The target is the ribosome maturation factor RimM from Desulfurobacteriaceae.

Target sequence: MKKKGIRAILERRKRKAFDHKDEVMIGKIVGVHGIKGEVKIKPESDIFEKQMEALDLIPVYRGTKREELCVEKLKPYKNLYIVKFKEINDRGEAEERVGGELWIDKNKQVELGEGEFYFSDLIGSKVFTDDGKEVGILKEILEQPAGHIFEVEKSDGSKILIPFISQFVKDVDIENKRIVVSLIEGME

Starting minibinder: MRIKAYDMTEEEARELARFLRQLLDEIEERIERQGMTREEGRRLINEEIRRRRERIEELRRARQ

Modelled complex:
Amino acid sequence: MKKKGIRAILERRKRKAFDHKDEVMIGKIVGVHGIKGEVKIKPESDIFEKQMEALDLIPVYRGTKREELCVEKLKPYKNLYIVKFKEINDRGEAEERVGGELWIDKNKQVELGEGEFYFSDLIGSKVFTDDGKEVGILKEILEQPAGHIFEVEKSDGSKILIPFISQFVKDVDIENKRIVVSLIEGME
Amino acid sequence: MRIKAYDMTEEEARELARFLRQLLDEIEERIERQGMTREEGRRLINEEIRRRRERIEELRRARQ
């Protein structure tokens, strides 16, 4: 069992080379399918299919290796997905990627998550900072050609304008009418 | 209608946030002192944001 302990130590050091700053995991390659390079992926996101369809290249990490793979075909299969990547063309190549993790840019995950919303689903939401402080209620959304701005009314009746960009709007929970923001000095 | 988040650099976001705070302060003062309605104020806010974006894009093209 000494061999297992040494191997685990070495693998932990290899994993430290990838800190995944500004990325989120959306799935894991858990097996192969057929002989033409298809893989089985367990999704780690409720919107996995949309995320995979929205991106040209998907970062895949395995051990100390990182590669970007192009999705050719994707279909649901039970609680998994069968995915064909352009770069993986036979069973042996697919087996080399088992254990691979799919990580995407957090900004793209915000865009790909429930990245599109209806005005009516957002208006009336309570707005909080990421440390839990209540900011106010989203009363209006100002439309712009290049984006939208949240008009939030504080409890004292004053207003704050928050651009709807990934740097400021960190989470949108439609079901609970809750929005989490990260504010910078000068916005309040 | 559907909307989605967009992205910008941290410096661009900071500059936009500062501009919006100043603009909102100016418009709210006019609402209080000049009888401007909230709807008129919102329209002016939208116009000023659009003008700022157009100036920034014009400057970027001139640098090219």

All structures and outcomes here are a model's predictions, and none has been checked by experiment.

The first trial, Arg14Met, leaves predicted binding essentially unchanged. Arg14, in the binder's first helix, rests against target Ile184, and methionine does the same. The contact probably uses the aliphatic stem of the side chain, with little need for the charge. The starting design remains the parent.

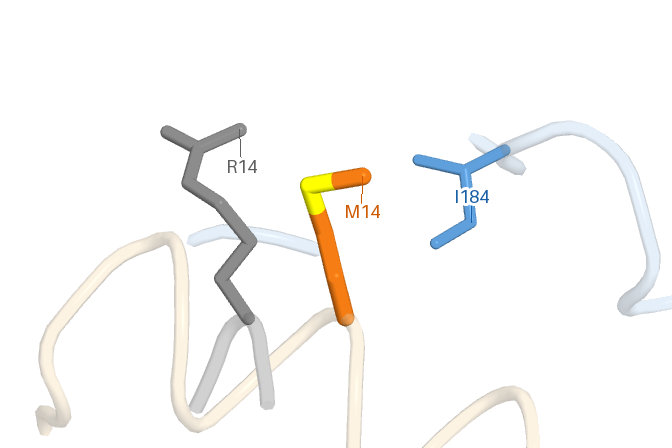
Arg14Met beside target Ile184, with the old side chain in gray, the new one in orange and the target in blue. Here and below, any dashes link polar atoms that lie close in one sampled model; the text goes by what most predictions agree on, which may be fewer bonds.

Asp7Gln + Arg21Met is predicted to impair binding. In the parent, loop residue Asp7 hydrogen-bonds to target Ser166, while Arg21 in the first helix lies against target Gly186 and Met187 and hydrogen-bonds to the Glu188 backbone. Methionine's side chain cannot donate that bond, but the variant has no reliable placement, and either mutation could be responsible.

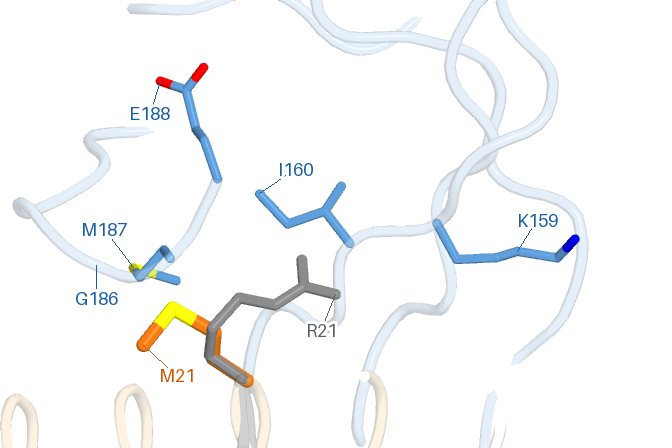
Arg21Met, laid onto the parent's pose, near target Gly186, Met187 and Glu188.

With Ile3Trp + Glu28Trp, predicted affinity decreases. Ile3, on the binder's short strand, pairs its backbone with target Phe117 and puts its side chain among target Phe119, Leu122, Ile141, His148 and Phe164. Glu28, in the first helix, only grazes target Lys159. The model cannot settle on a bound position. Crowding at position 3 is plausible, though the two tryptophans are not tested separately.

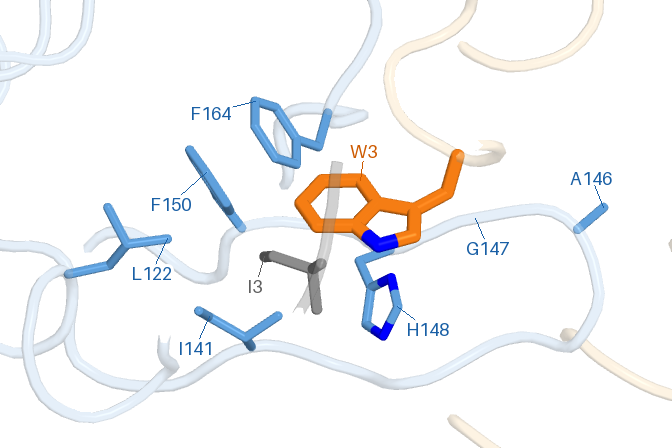
Ile3Trp, laid onto the parent's pose, among target Leu122, Ile141, His148 and Phe164.

Leu20Met makes the design less likely to bind, by the model. Leu20 reaches from the first helix to a hydrophobic patch formed by target Ile149, Leu161 and Pro163. Methionine is also nonpolar, yet the docking becomes uncertain, suggesting that leucine's branched shape matters.

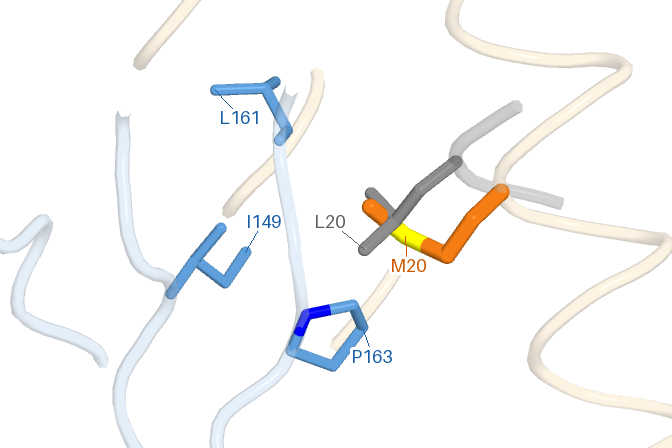
Leu20Met against target Ile149, Leu161 and Pro163.

Glu28Gln + Ile49Arg is computed to be strongly unfavorable. Ile49, in the second helix, contacts target Gln144 and Ile149, the latter shared with binder Leu20. No dependable complex emerges. A charge beside that hydrophobic patch is the likelier culprit, although neutralizing binder Glu28 near target Lys159 may contribute.

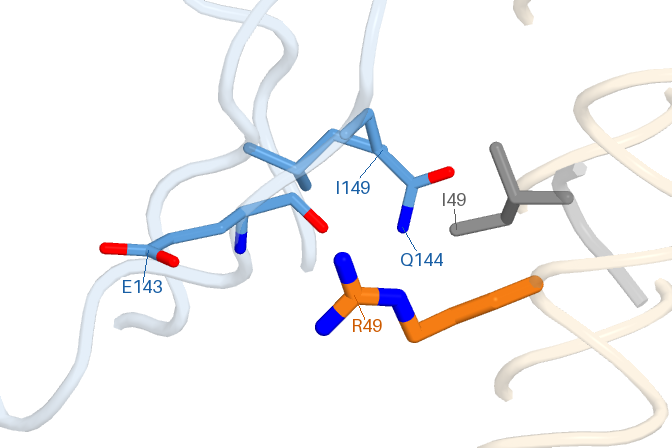
Ile49Arg, laid onto the parent's pose, near target Glu143, Gln144 and Ile149.

Tyr6Val is predicted to improve binding. Tyr6, in the loop after the strand, lays its ring against target Ala146, Gly147 and Ile165 and makes backbone hydrogen bonds with target Phe164 and Ser166. Valine gives up the ring contacts and keeps the bonds. Its β-branched side chain favors an extended backbone, which may suit this pairing. The variant becomes the parent.

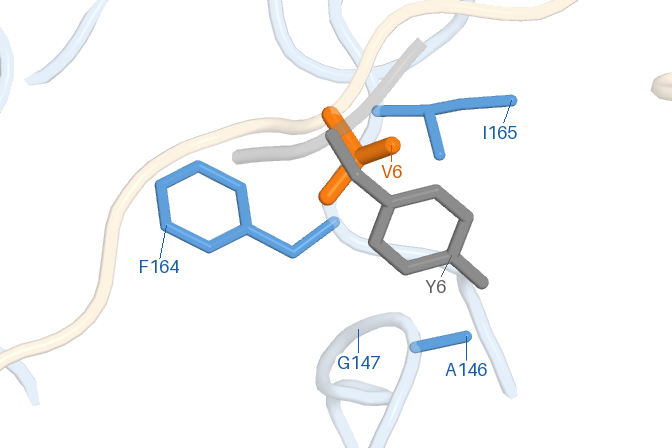
Tyr6Val, with the old binder laid onto the new pose, near target Ala146, Gly147, Phe164 and Ile165.

Met1Gly has no clear effect on predicted affinity. The binder's first residue loses its side-chain contact with target Phe119 but retains the backbone hydrogen bond to it, and binder Lys4 gains a bond to the backbone of target Glu114. The methionine side chain looks dispensable, but the parent is unchanged.

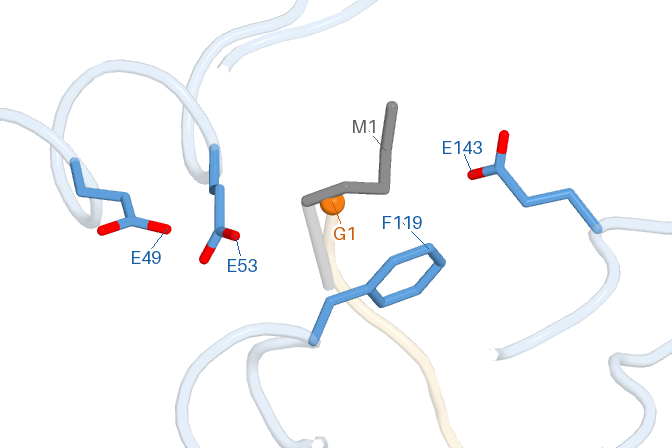
Met1Gly near target Phe119 and Glu143.

Predicted binding is much weaker with Leu20Tyr. The leucine's contacts with target Ile149, Leu161 and Pro163 give way to an ill-defined interface. A rigid ring with a polar hydroxyl presumably fits this patch poorly.

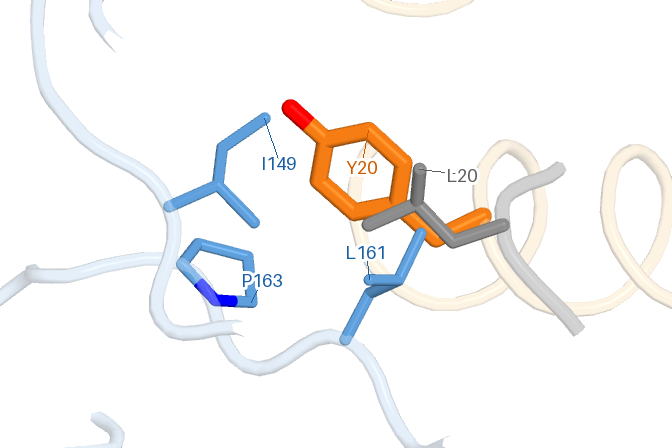
Leu20Tyr beside target Ile149, Leu161 and Pro163.

Lys4Trp is computed to be unfavorable. On the strand, Lys4 lies along target Glu116, whereas tryptophan only brushes target Gly115, Glu116, His148 and Phe164. Its neighbors suffer too: binder Arg2 loses target Tyr118, Ile3 loses target Phe119, and Val6 loses its backbone bond to target Ser166. The bulky ring seems to unseat the whole segment.

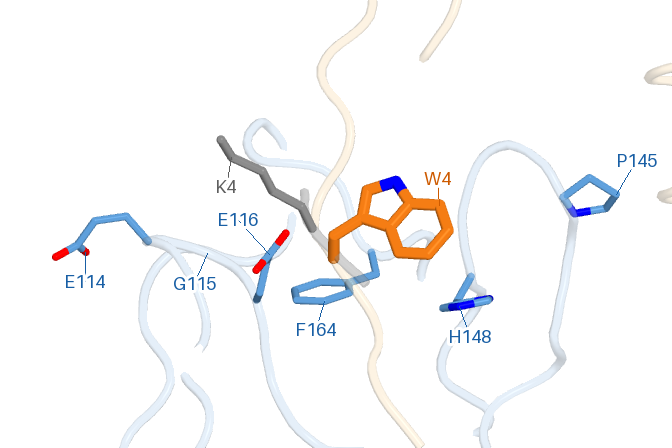
Lys4Trp near target Gly115, Glu116, His148 and Phe164.

For Leu20Phe + Arg21Gln, predicted affinity decreases sharply. In the parent, Leu20 covers its hydrophobic patch and Arg21 touches target Gly186; the variant cannot be placed with confidence. The tyrosine result casts suspicion on the ring at position 20, but a cost from glutamine cannot be excluded.

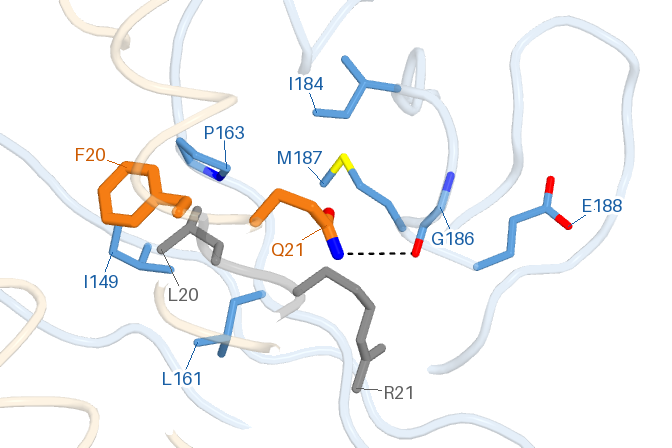
Leu20Phe + Arg21Gln near target Ile149, Leu161, Pro163 and Gly186.

Ile3Ala makes the design more likely to bind, by the model. Alanine no longer reaches target Leu122 or Ile141, but keeps Phe119, His148, Phe164 and the backbone pairing with Phe117. Binder Arg2 gains a backbone hydrogen bond to target His148, and binder Arg42 is no longer close to the like-charged target Lys159. A smaller side chain may let the strand settle more snugly. Ala3 is carried forward.

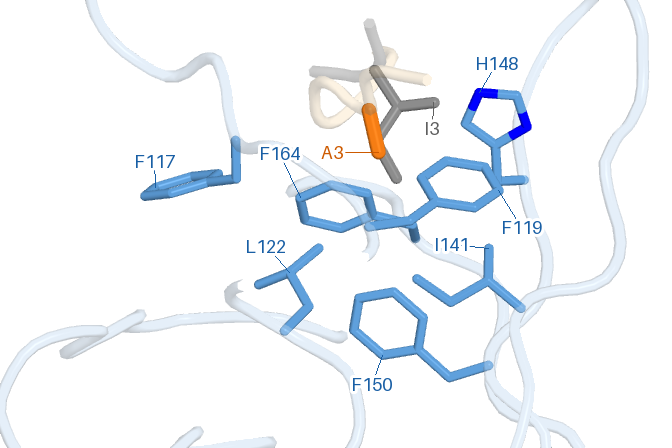
Ile3Ala among target Phe117, Phe119, Leu122, Ile141, His148 and Phe164.

Arg53Val is predicted to impair binding. Arg53, in the second helix, only skims target Ala146, and valine makes firmer contact. Binder Glu57 also reaches that alanine, and binder Arg50 gains a backbone bond to target Gln144, while binder Leu24 and Arg42 lose target Ile160 and Glu140, respectively. These mixed changes do not explain the result; valine's low helix propensity might.

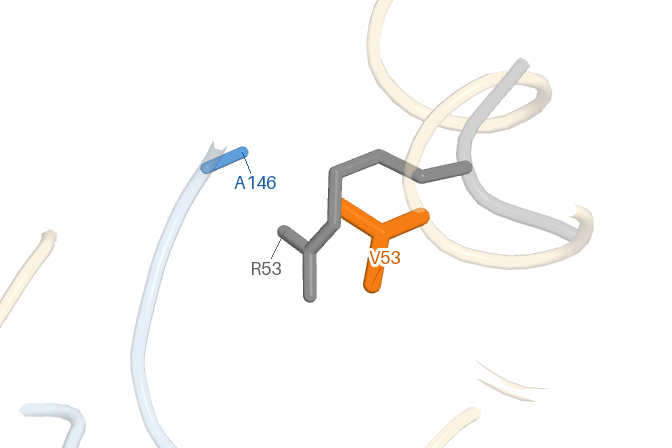
Arg53Val, with the old binder laid onto the new pose, beside target Ala146.

Arg2Lys + Ala3Ser gives far weaker predicted binding. In the parent, Arg2 forms salt bridges with target Asp46 and Glu116, contacts Ile47, Leu112 and Tyr118, and makes the backbone bond to His148. Lysine touches only target Phe117. Serine stays against target Phe119 and Phe164 but loses His148 and the pairing with Phe117. Losing the guanidinium group or putting a hydroxyl among aromatic rings could each loosen the strand.

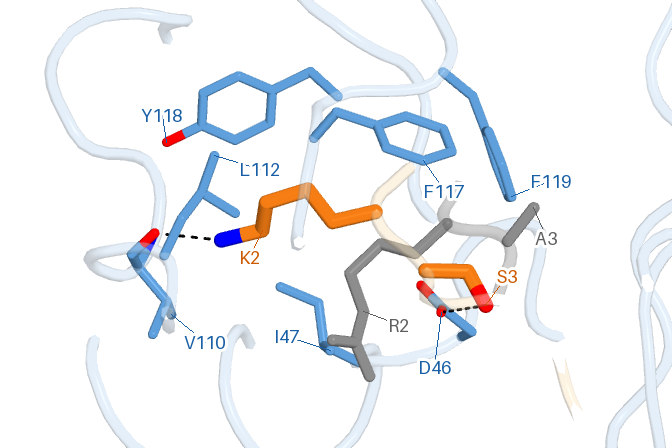
Arg2Lys + Ala3Ser near target Asp46, Ile47, Leu112, Phe117, Tyr118 and Phe119.

Met1Gly, now on the parent carrying Ala3 and Val6, increases predicted affinity. Glycine sheds the side-chain contacts with target Phe119 and Glu143 while keeping the backbone bond to Phe119, and binder Arg21 loses touch with target Glu188. The contacts offer no clear reason for the gain. Since the same mutation was neutral alongside Ile3, its value may depend on how the strand sits. Gly1 joins the parent.

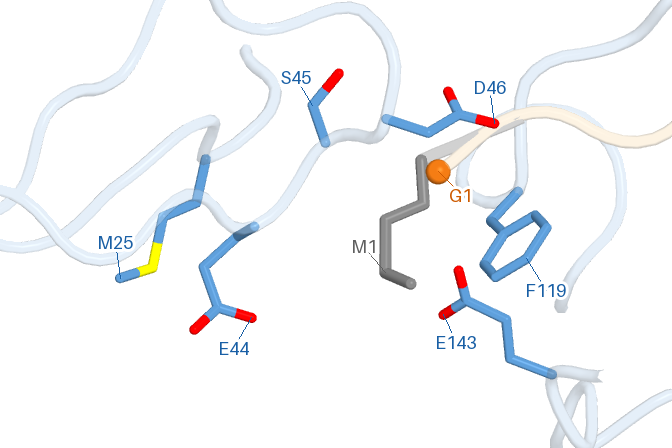
Met1Gly near target Asp46, Phe119 and Glu143.

With Lys4Arg, predicted binding stays about the same. Arginine preserves the contact with target Glu116 and adds a hydrogen bond to the backbone of target Glu114. Either long, basic side chain appears to suit this acidic stretch, and the parent keeps lysine.

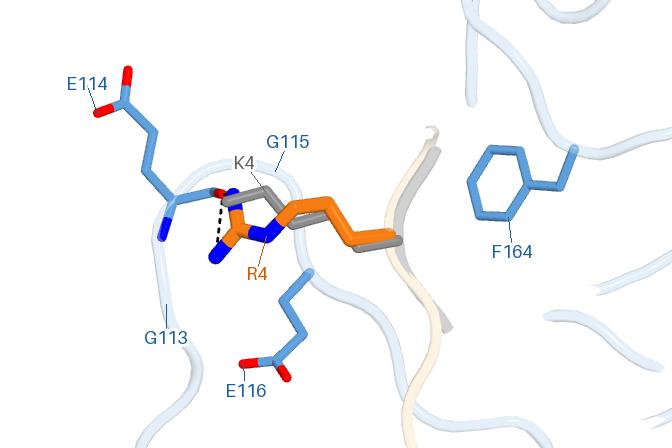
Lys4Arg beside target Glu114, Gly115 and Glu116.

Leu20Arg makes the design far less likely to bind, by the model, which finds no convincing way to dock it. Arginine would bring a charge to the spot where leucine meets target Ile149, Leu161 and Pro163, and shielding that charge from water is probably costly.

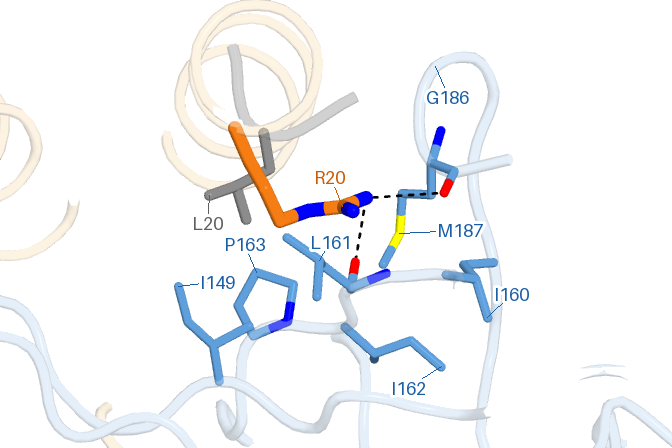
Leu20Arg near target Ile149, Leu161 and Pro163.

Ala5Ile + Arg53Gln is computed to be favorable. Ala5, just past the strand, touches target Phe164 and Ile165. Isoleucine keeps both, extends to target Gly115 and Ser166, and adds a backbone hydrogen bond with Gly115. Gln53 contacts target Ala146 as arginine did, and binder Ala13 picks up target Gln167. The new contacts point toward position 5, though neither mutation is tested alone. Both are carried forward.

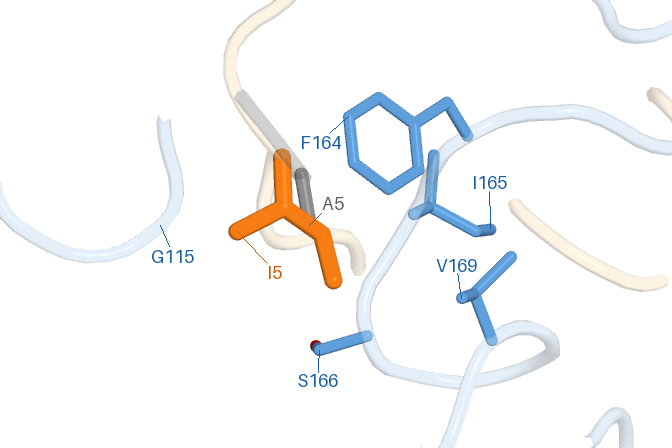
Ala5Ile among target Gly115, Phe164, Ile165 and Ser166.

Glu39Arg makes little difference to predicted affinity. Neither side chain at this second-helix position has a lasting contact with the target. Elsewhere, binder Arg42 gains a salt bridge with target Glu140, Ile49 contacts target Ile149, and Gln53 bonds to the backbone of target Gly147, all without net benefit. The parent stands.

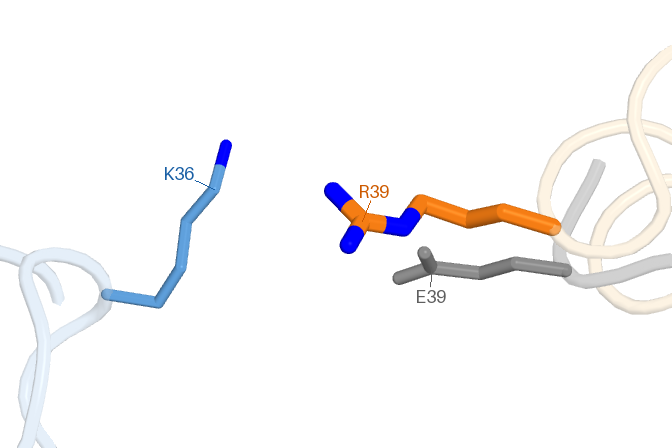
Glu39Arg, with the old binder laid onto the new pose, shown with target Lys36.

The best design therefore carries Met1Gly + Ile3Ala + Ala5Ile + Tyr6Val + Arg53Gln. Its predicted binding is far stronger than that of the starting design, and its interface is modelled with confidence.

Final sequence: GRAKIVDMTEEEARELARFLRQLLDEIEERIERQGMTREEGRRLINEEIRRRQERIEELRRARQ

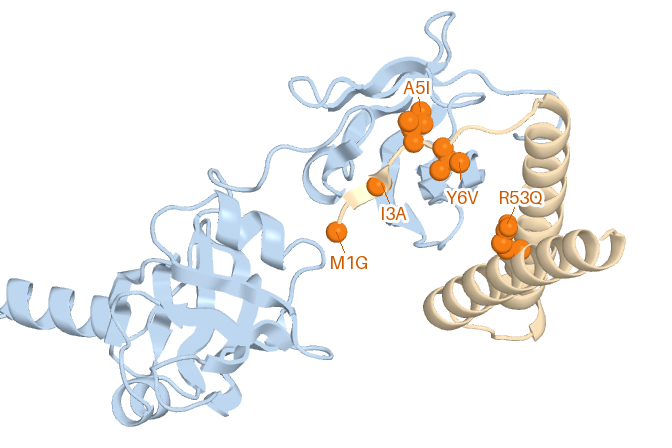
The final complex, with the target in pale blue, the binder in pale orange and the side chains that differ from the start as orange spheres.

The predictions favor a binder whose extended N-terminal segment makes backbone hydrogen bonds with target Phe119, Phe117, Gly115, Phe164 and Ser166. Side chains here seem to do best when they leave that pairing undisturbed: glycine at position 1, a small nonpolar residue at 3, and valine at 6. Isoleucine at 5 and arginine at 2 are also supported, though only by paired mutations. Position 4 accepts lysine or arginine beside target Glu116, while tryptophan is disfavored.

On the first helix, the model wants leucine at position 20 against target Ile149, Leu161 and Pro163; every methionine, aromatic or charged replacement tried there comes with weaker predicted binding. Binder Leu16, Ala17 and Leu24 extend this largely nonpolar face, although they were never varied. On the second helix, Arg42 pairs with target Glu151 and Asn46 bonds to target Gln144, both likewise unvaried. Position 49 is probably best kept hydrophobic, and valine is best avoided at 53. Positions 14 and 39 tolerate the changes tried, and extra contacts alone are no guarantee of stronger predicted binding.